Q: The target is bacterial serine acetyltransferase.

Target sequence: MMLLDIERWSKQYYYSSNIYFQLVYLLKFCPSFRNIFYFRCSNIPNIIQNIFCRPDPNFYIADYIPNTFNCIEGGGIFVVHSFGTRIRAKYIGYGCIFRQLTTIGVKSTDRPLEVPTILNNVDFGANVCCFGNITIGNNVVIGAGSVVTKDVPDNAIVAGNPARIIGYRNI

Starting nanobody, numbered sequentially: QVQLQESGGGLVQPGGSLRLSCAASGTTVSTSLMGWYRQAPGKERELVASIYRNGYIKYAESVEGRFTISRDNVKNTLYLQMNSLKPEDTAMYYCRDLTRNSWGQGTQVTVSS

Computed backbone of the complex, before any changes:
Amino acid sequence: MMLLDIERWSKQYYYSSNIYFQLVYLLKFCPSFRNIFYFRCSNIPNIIQNIFCRPDPNFYIADYIPNTFNCIEGGGIFVVHSFGTRIRAKYIGYGCIFRQLTTIGVKSTDRPLEVPTILNNVDFGANVCCFGNITIGNNVVIGAGSVVTKDVPDNAIVAGNPARIIGYRNI
Amino acid sequence: QVQLQESGGGLVQPGGSLRLSCAASGTTVSTSLMGWYRQAPGKERELVASIYRNGYIKYAESVEGRFTISRDNVKNTLYLQMNSLKPEDTAMYYCRDLTRNSWGQGTQVTVSS
Repeated sequence: MMLLDIERWSKQYYYSSNIYFQLVYLLKFCPSFRNIFYFRCSNIPNIIQNIFCRPDPNFYIADYIPNTFNCIEGGGIFVVHSFGTRIRAKYIGYGCIFRQLTTIGVKSTDRPLEVPTILNNVDFGANVCCFGNITIGNNVVIGAGSVVTKDVPDNAIVAGNPARIIGYRNI
Repeated sequence: QVQLQESGGGLVQPGGSLRLSCAASGTTVSTSLMGWYRQAPGKERELVASIYRNGYIKYAESVEGRFTISRDNVKNTLYLQMNSLKPEDTAMYYCRDLTRNSWGQGTQVTVSS
């Protein structure tokens, strides 16, 4: 059940207090929500995806997980804008926010399984690059245009290329 | 409510071994992202090792080849086998449920001749 996703997306795209009708609305009118839904339900064949409307072709979530498990283990994932965003992660916690032109994935093609772990309540700015076998802590904010290639501690605010800690959020 | 209780710390000579244990309640170690962190005096906590729900394991470069993370689903316990210990491994070691952001109290590991 994607209850937390429905709740998070309902803050932006509200239709009904009935969870079933709200889900159907999001699936019908929010192409980037479809990408998240189909990725969580990884056993849905492409033919069935065409029946339920196609996902956004300019938003991609990869299954670089070595097993059958989806990397998105937390609920409440939201994509403000999805154009040009590609996500390859081992783990994504709850409440994460992604924006356009953001790349999360491998640092080197020689190490194709070395992708990031993203904990809870991480807020990605637009045009962020986040690469390698790194861990992004809880409640992190990543400024737009940042290049993140090292672990980020909980509650940090990072920005720049290469990204540096520029502050910490209040807990 | 998640509770994590570490044990197995102590004083050991360089080159020695220790096995840390983390008994968990209120969470299931086999279905959670679990990890070990350490904090040396005057330094920030750092990730030592993590084990993912699907069994994937990540190690810090400084411990890879020397440390082994594992879990026991029956005992609901996380382990860290530490071999070839060095003085720089001296730290307080913490068990963490990364999924729920819960920490244990820590167990001290001291590597000294």

A: All structures and binding effects here are computed, and would need experiments to confirm them.

Q: What happens when the nanobody's CDR2 takes Tyr52 to Leu and Tyr56 to Thr?

A: Both tyrosines rest against the target's Lys90, and Tyr52 also packs and hydrogen-bonds with target Thr117. The variant is a much poorer predicted binder, with no reliable placement. The smaller side chains probably cannot cover Lys90 as the rings do.

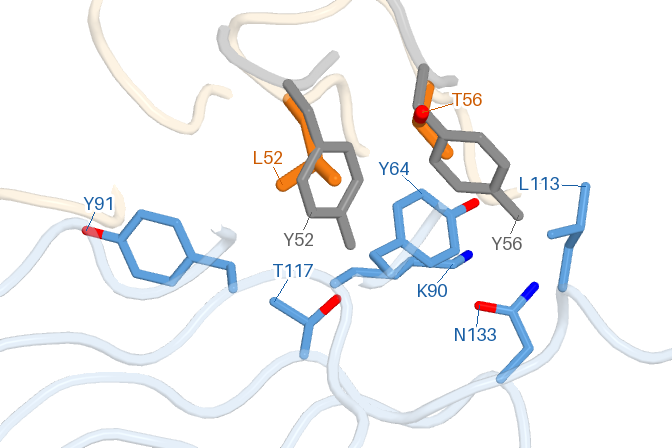
Tyr52 to Leu and Tyr56 to Thr near target Lys90 and Thr117, with old side chains gray, new ones orange and target residues blue. Only one of the repeated predictions is pictured each time, with dashes for its possible hydrogen bonds; the text counts only contacts that most of the models share.

Q: And Leu33 to Tyr in CDR1, with Lys58 to Arg in CDR2?

A: Leu33 lies against target Tyr91. Lys58 hydrogen-bonds to the target's Asn133 backbone and Thr135, and forms a salt bridge with its Asp151. This pair gives a far poorer predicted binder and no dependable pose. Arginine keeps the charge, but either larger side chain may crowd its site.

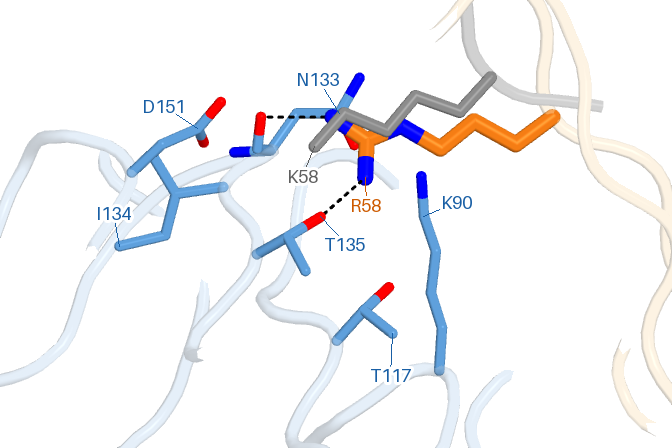
Lys58 to Arg beside target Asn133, Thr135 and Asp151.

Q: What about Arg53 to Thr in CDR2 and Arg96 to Tyr in CDR3?

A: These arginines form salt bridges with target Glu73 and Asp154 respectively, and Arg53 also leans on target Phe69. The result is a much poorer predicted binder whose position is uncertain. Neutral replacements cannot make those bridges, a plausible cause.

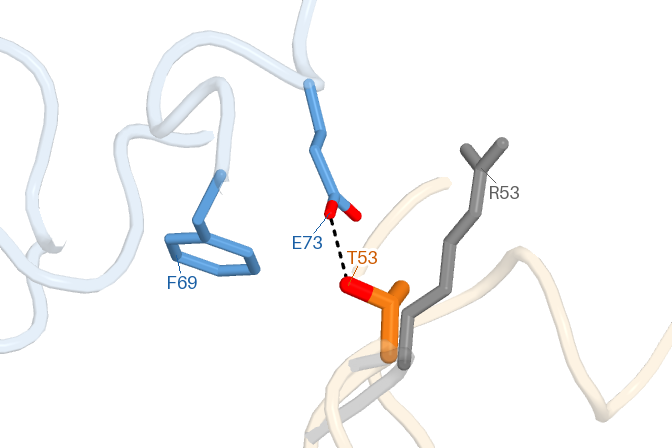
Arg53 to Thr near target Phe69 and Glu73.

Q: Suppose we combine Tyr52 to Ser with Lys58 to Met?

A: Tyr52 spans target Lys90 and Thr117, while Lys58 reaches target Asp151. The variant is a far poorer predicted binder, lacking a convincing pose. Serine probably leaves a gap, and methionine mimics lysine's length without its charged tip.

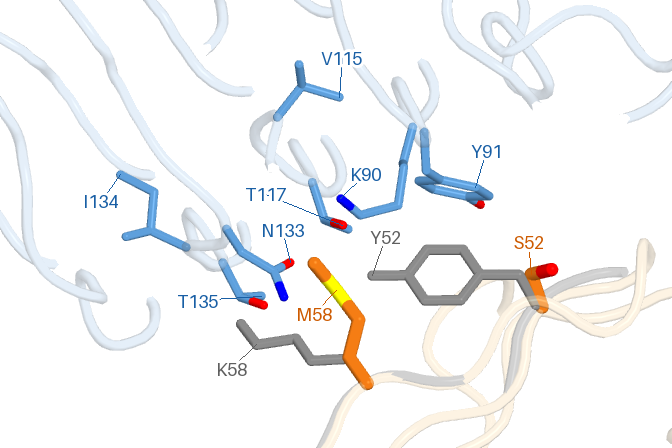
Tyr52 to Ser and Lys58 to Met, overlaid on the parent's pose near target Lys90, Thr117 and Asn133.

Q: How does Lys58 to Tyr fare with Thr99 to Asn in CDR3?

A: Lys58 sits among the target's Asn133, Thr135 and Asp151, whereas Thr99 only grazes its Tyr91, Tyr94 and Asn120. A much poorer predicted binder results, with no trustworthy placement. Lys58 has more to lose, making it the likelier cause.

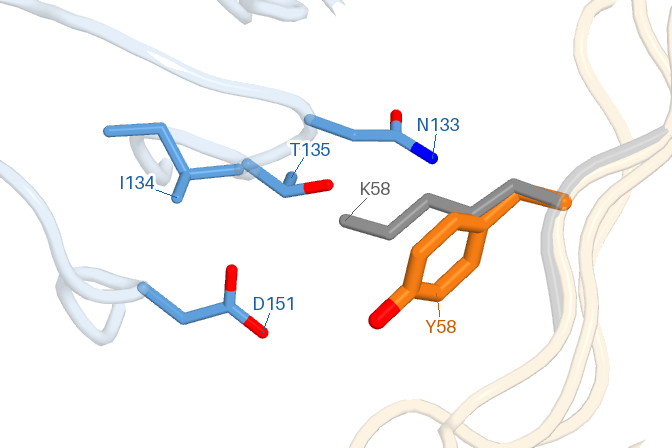
Lys58 to Tyr, overlaid on the parent's pose near target Asn133, Thr135 and Asp151.

Q: And Lys58 to Tyr with Arg53 to Ser?

A: In the parent, Lys58 pairs with target Asp151 and Arg53 with target Glu73. This too is a far poorer predicted binder without a settled pose. Losing positive charges opposite these acids may explain it.

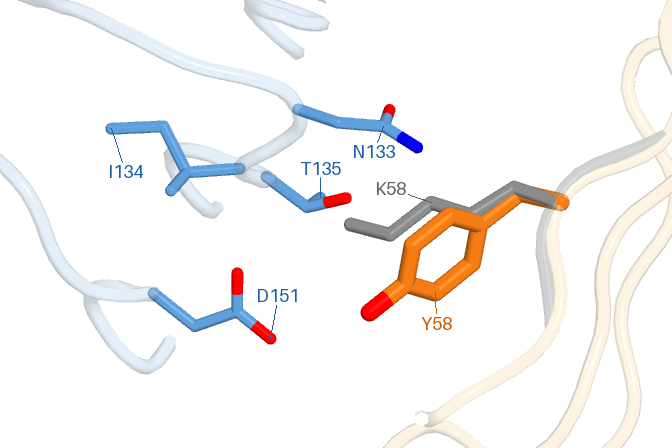
Lys58 to Tyr, superimposed on the parent's pose beside target Asn133 and Asp151.

Q: What comes of Asn54 to Asp in CDR2 and Asn101 to Ser in CDR3?

A: Asn54 touches target Phe69, and Asn101 packs and hydrogen-bonds with target Asn138. The variant is a better predicted binder and becomes the parent. Asp54 accepts a hydrogen bond from target Tyr64, while the smaller Ser101 keeps the bond to Asn138. The new bond may be what helps, though neither swap is tested alone.

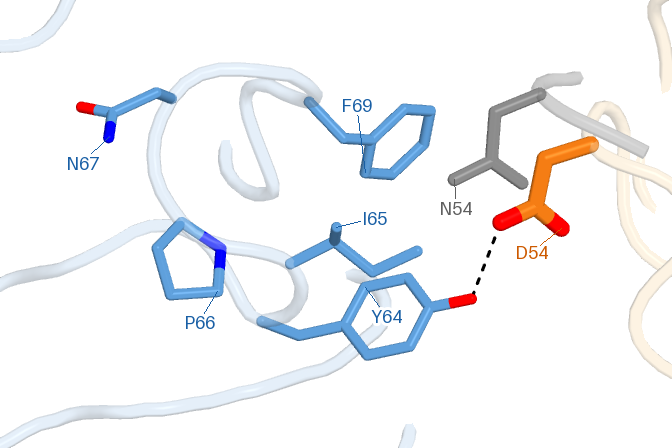
Asn54 to Asp near target Tyr64 and Phe69.

Q: What about Arg96 to Glu and Leu98 to Arg, both in CDR3?

A: Arg96 bridges to target Asp154, and Leu98 nestles against target Leu119. Together the swaps make a much poorer predicted binder that cannot be placed reliably. Glutamate would face a like charge, and arginine would bring charge to a hydrophobic contact, so both could hurt.

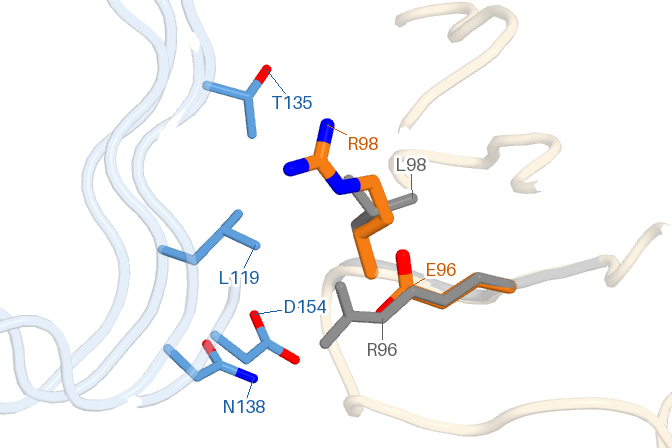
Arg96 to Glu and Leu98 to Arg, overlaid on the parent's pose near target Asp154 and Leu119.

Q: And Leu98 to Met with Thr99 to Arg?

A: Leu98 contacts target Leu119, while Thr99 just brushes target Tyr91 and Asn120. This is a better predicted binder, and it takes over as the parent. Met98 stays on Leu119, and Arg99 packs against Tyr91 while its backbone hydrogen-bonds to Asn120. The nanobody's framework Leu47 also meets target Thr135. Arginine's long side chain probably fills space that threonine leaves open, although methionine may share the credit.

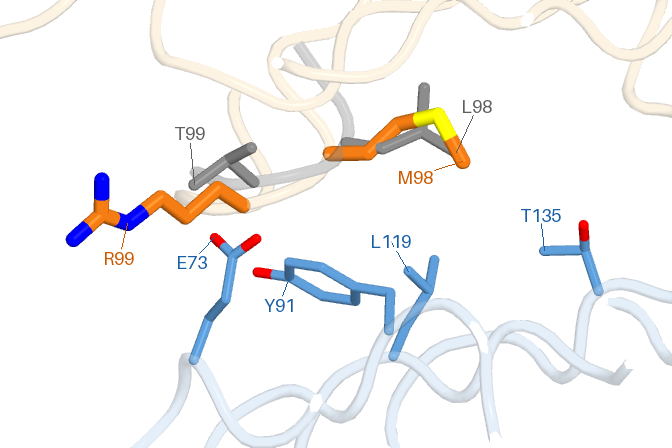
Leu98 to Met and Thr99 to Arg beside target Leu119 and Tyr91.

Q: How do Leu33 to Val and Tyr52 to Lys turn out?

A: Leu33 packs against target Tyr91, and Tyr52 against target Lys90 and Thr117. They yield a far poorer predicted binder with an unresolved pose. Valine may fall short of Tyr91, and lysine would put a positive charge beside Lys90.

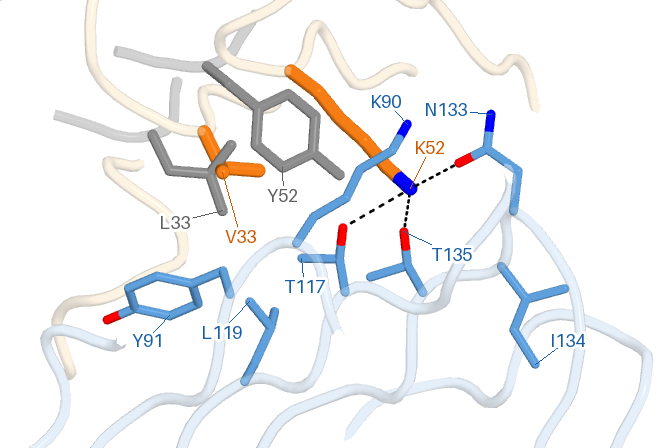
Leu33 to Val and Tyr52 to Lys near target Lys90, Tyr91 and Thr117.

Q: What if the swaps are Met98 to Trp and Ser101 to Thr?

A: Met98 rests on target Leu119, and Ser101 hydrogen-bonds to target Asn138. The variant is a much poorer predicted binder. Trp98 moves over to target Glu73 and Gly74, its backbone bonding to target Asn120, while Thr101 touches Asn138 without a hydrogen bond. The nanobody's Arg99 loses its hold on target Tyr91 and Asn120. The bulky ring seems to displace the loop.

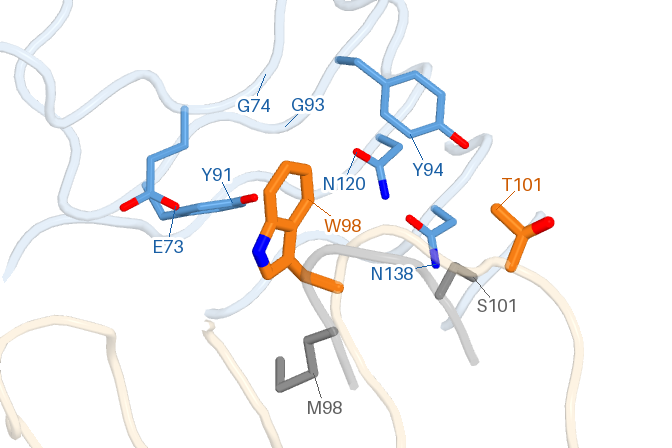
Met98 to Trp and Ser101 to Thr with target Glu73, Gly74, Asn120 and Asn138.

Q: And Met98 to Trp alongside Tyr52 to Asp?

A: The parent has Met98 on target Leu119 and Tyr52 across target Lys90 and Thr117. Out comes a far poorer predicted binder, with no credible pose. Aspartate might attract Lys90 but lacks a ring's packing surface, and tryptophan may again be too large.

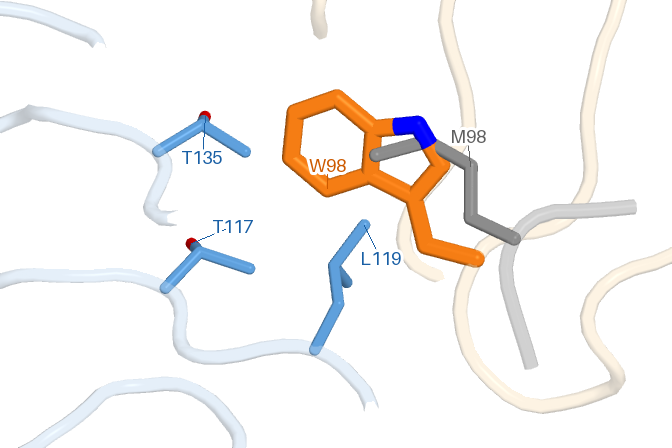
Met98 to Trp near target Thr117, Leu119 and Thr135.

Q: What do Tyr56 to Asn and Lys58 to His do?

A: Tyr56 packs on target Lys90 and, in this parent, hydrogen-bonds to target Asn133. Lys58 engages target Asn133, Thr135 and Asp151. The change makes a much poorer predicted binder. Asn56 hydrogen-bonds to target Tyr64 and Lys90, and His58 keeps Asn133 but misses Thr135 and holds Asp151 only by a hydrogen bond. The nanobody's Tyr52 leaves target Thr117 for Glu73. The new bonds apparently cannot replace the salt bridge and the original packing.

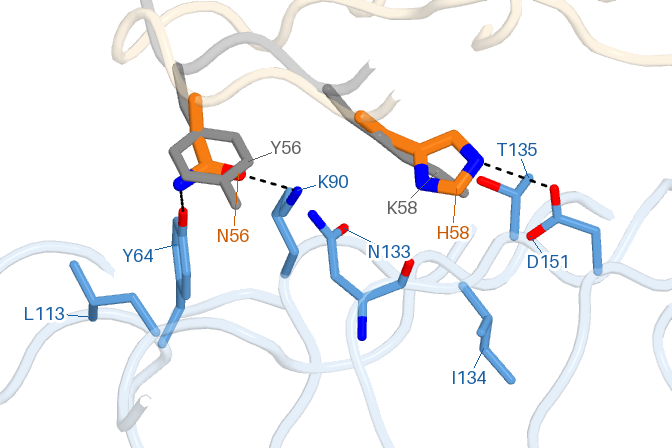
Tyr56 to Asn and Lys58 to His among target Tyr64, Lys90, Asn133 and Asp151.

Q: What about Tyr52 to Thr with Asp54 to Ala?

A: Tyr52 contacts target Lys90 and Thr117, while Asp54 bonds to target Tyr64 and touches Phe69 nearby. The variant is a far poorer predicted binder, and its placement is doubtful. Threonine's hydroxyl probably cannot reach as far as tyrosine's, and alanine's side chain cannot hydrogen-bond.

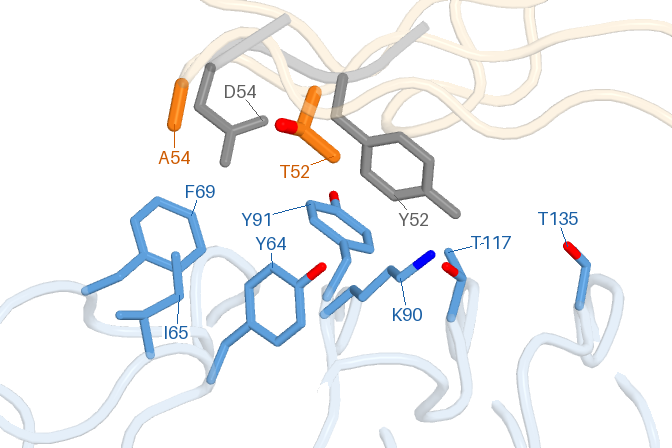
Tyr52 to Thr and Asp54 to Ala near target Tyr64, Phe69, Lys90 and Thr117.

Q: And Arg99 to Tyr with Ser101 to Asp?

A: Arg99 lies on target Tyr91 with a backbone bond to target Asn120, and Ser101 bonds to target Asn138. This one is a poorer predicted binder. Tyr99 packs against target Glu73 and Tyr91 but loses the backbone bond. Asp101 keeps the bond to Asn138 yet sits near target Asp154, so repulsion may contribute.

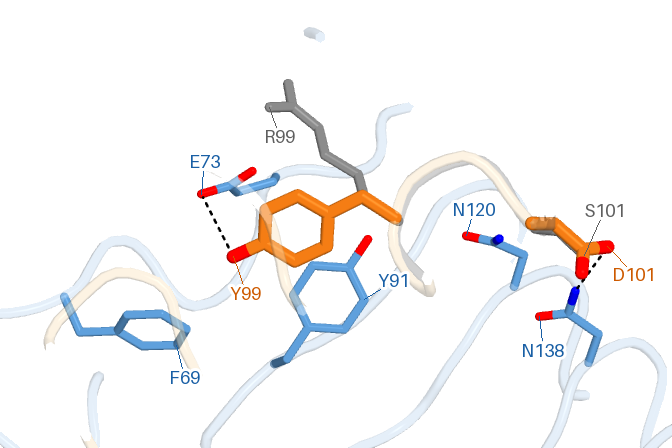
Arg99 to Tyr and Ser101 to Asp beside target Glu73, Tyr91, Asn120 and Asn138.

Q: Which design is best overall?

A: The one carrying Asn54 to Asp, Leu98 to Met, Thr99 to Arg and Asn101 to Ser. It is a far better predicted binder than the start, though its modelled interface is only moderately certain.

Its sequence: QVQLQESGGGLVQPGGSLRLSCAASGTTVSTSLMGWYRQAPGKERELVASIYRDGYIKYAESVEGRFTISRDNVKNTLYLQMNSLKPEDTAMYYCRDMRRSSWGQGTQVTVSS

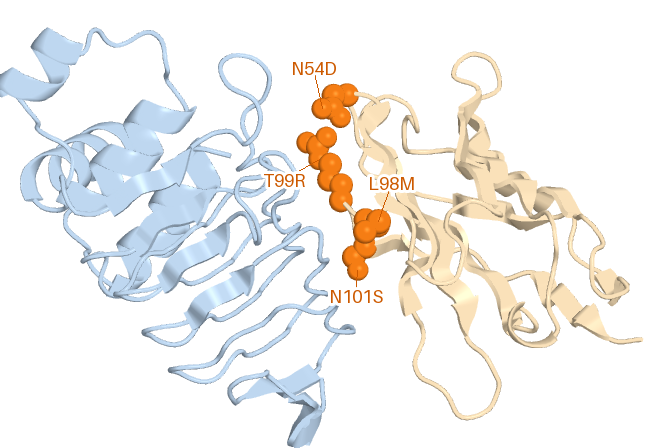
The whole final complex, with the target pale blue, the nanobody pale orange and changed side chains as orange spheres.

Q: What does this target want from a binder?

A: The swaps come in pairs, so each position's role is inferred. The predictions favor the nanobody's Tyr52 and Tyr56 around target Lys90, and its Lys58, Arg53 and Arg96 opposite target Asp151, Glu73 and Asp154 respectively. They also favor medium-sized hydrophobic side chains, with Leu33 on target Tyr91 and Met98 on target Leu119. Asp54 offers an acceptor for target Tyr64, the long Arg99 reaches target Tyr91, and the small, neutral Ser101 bonds to target Asn138.

The predictions argue against removing the CDR2 rings, replacing Lys58, neutralizing Arg53 or Arg96, putting bulk or charge at nanobody position 98, and placing acids near target Asp154.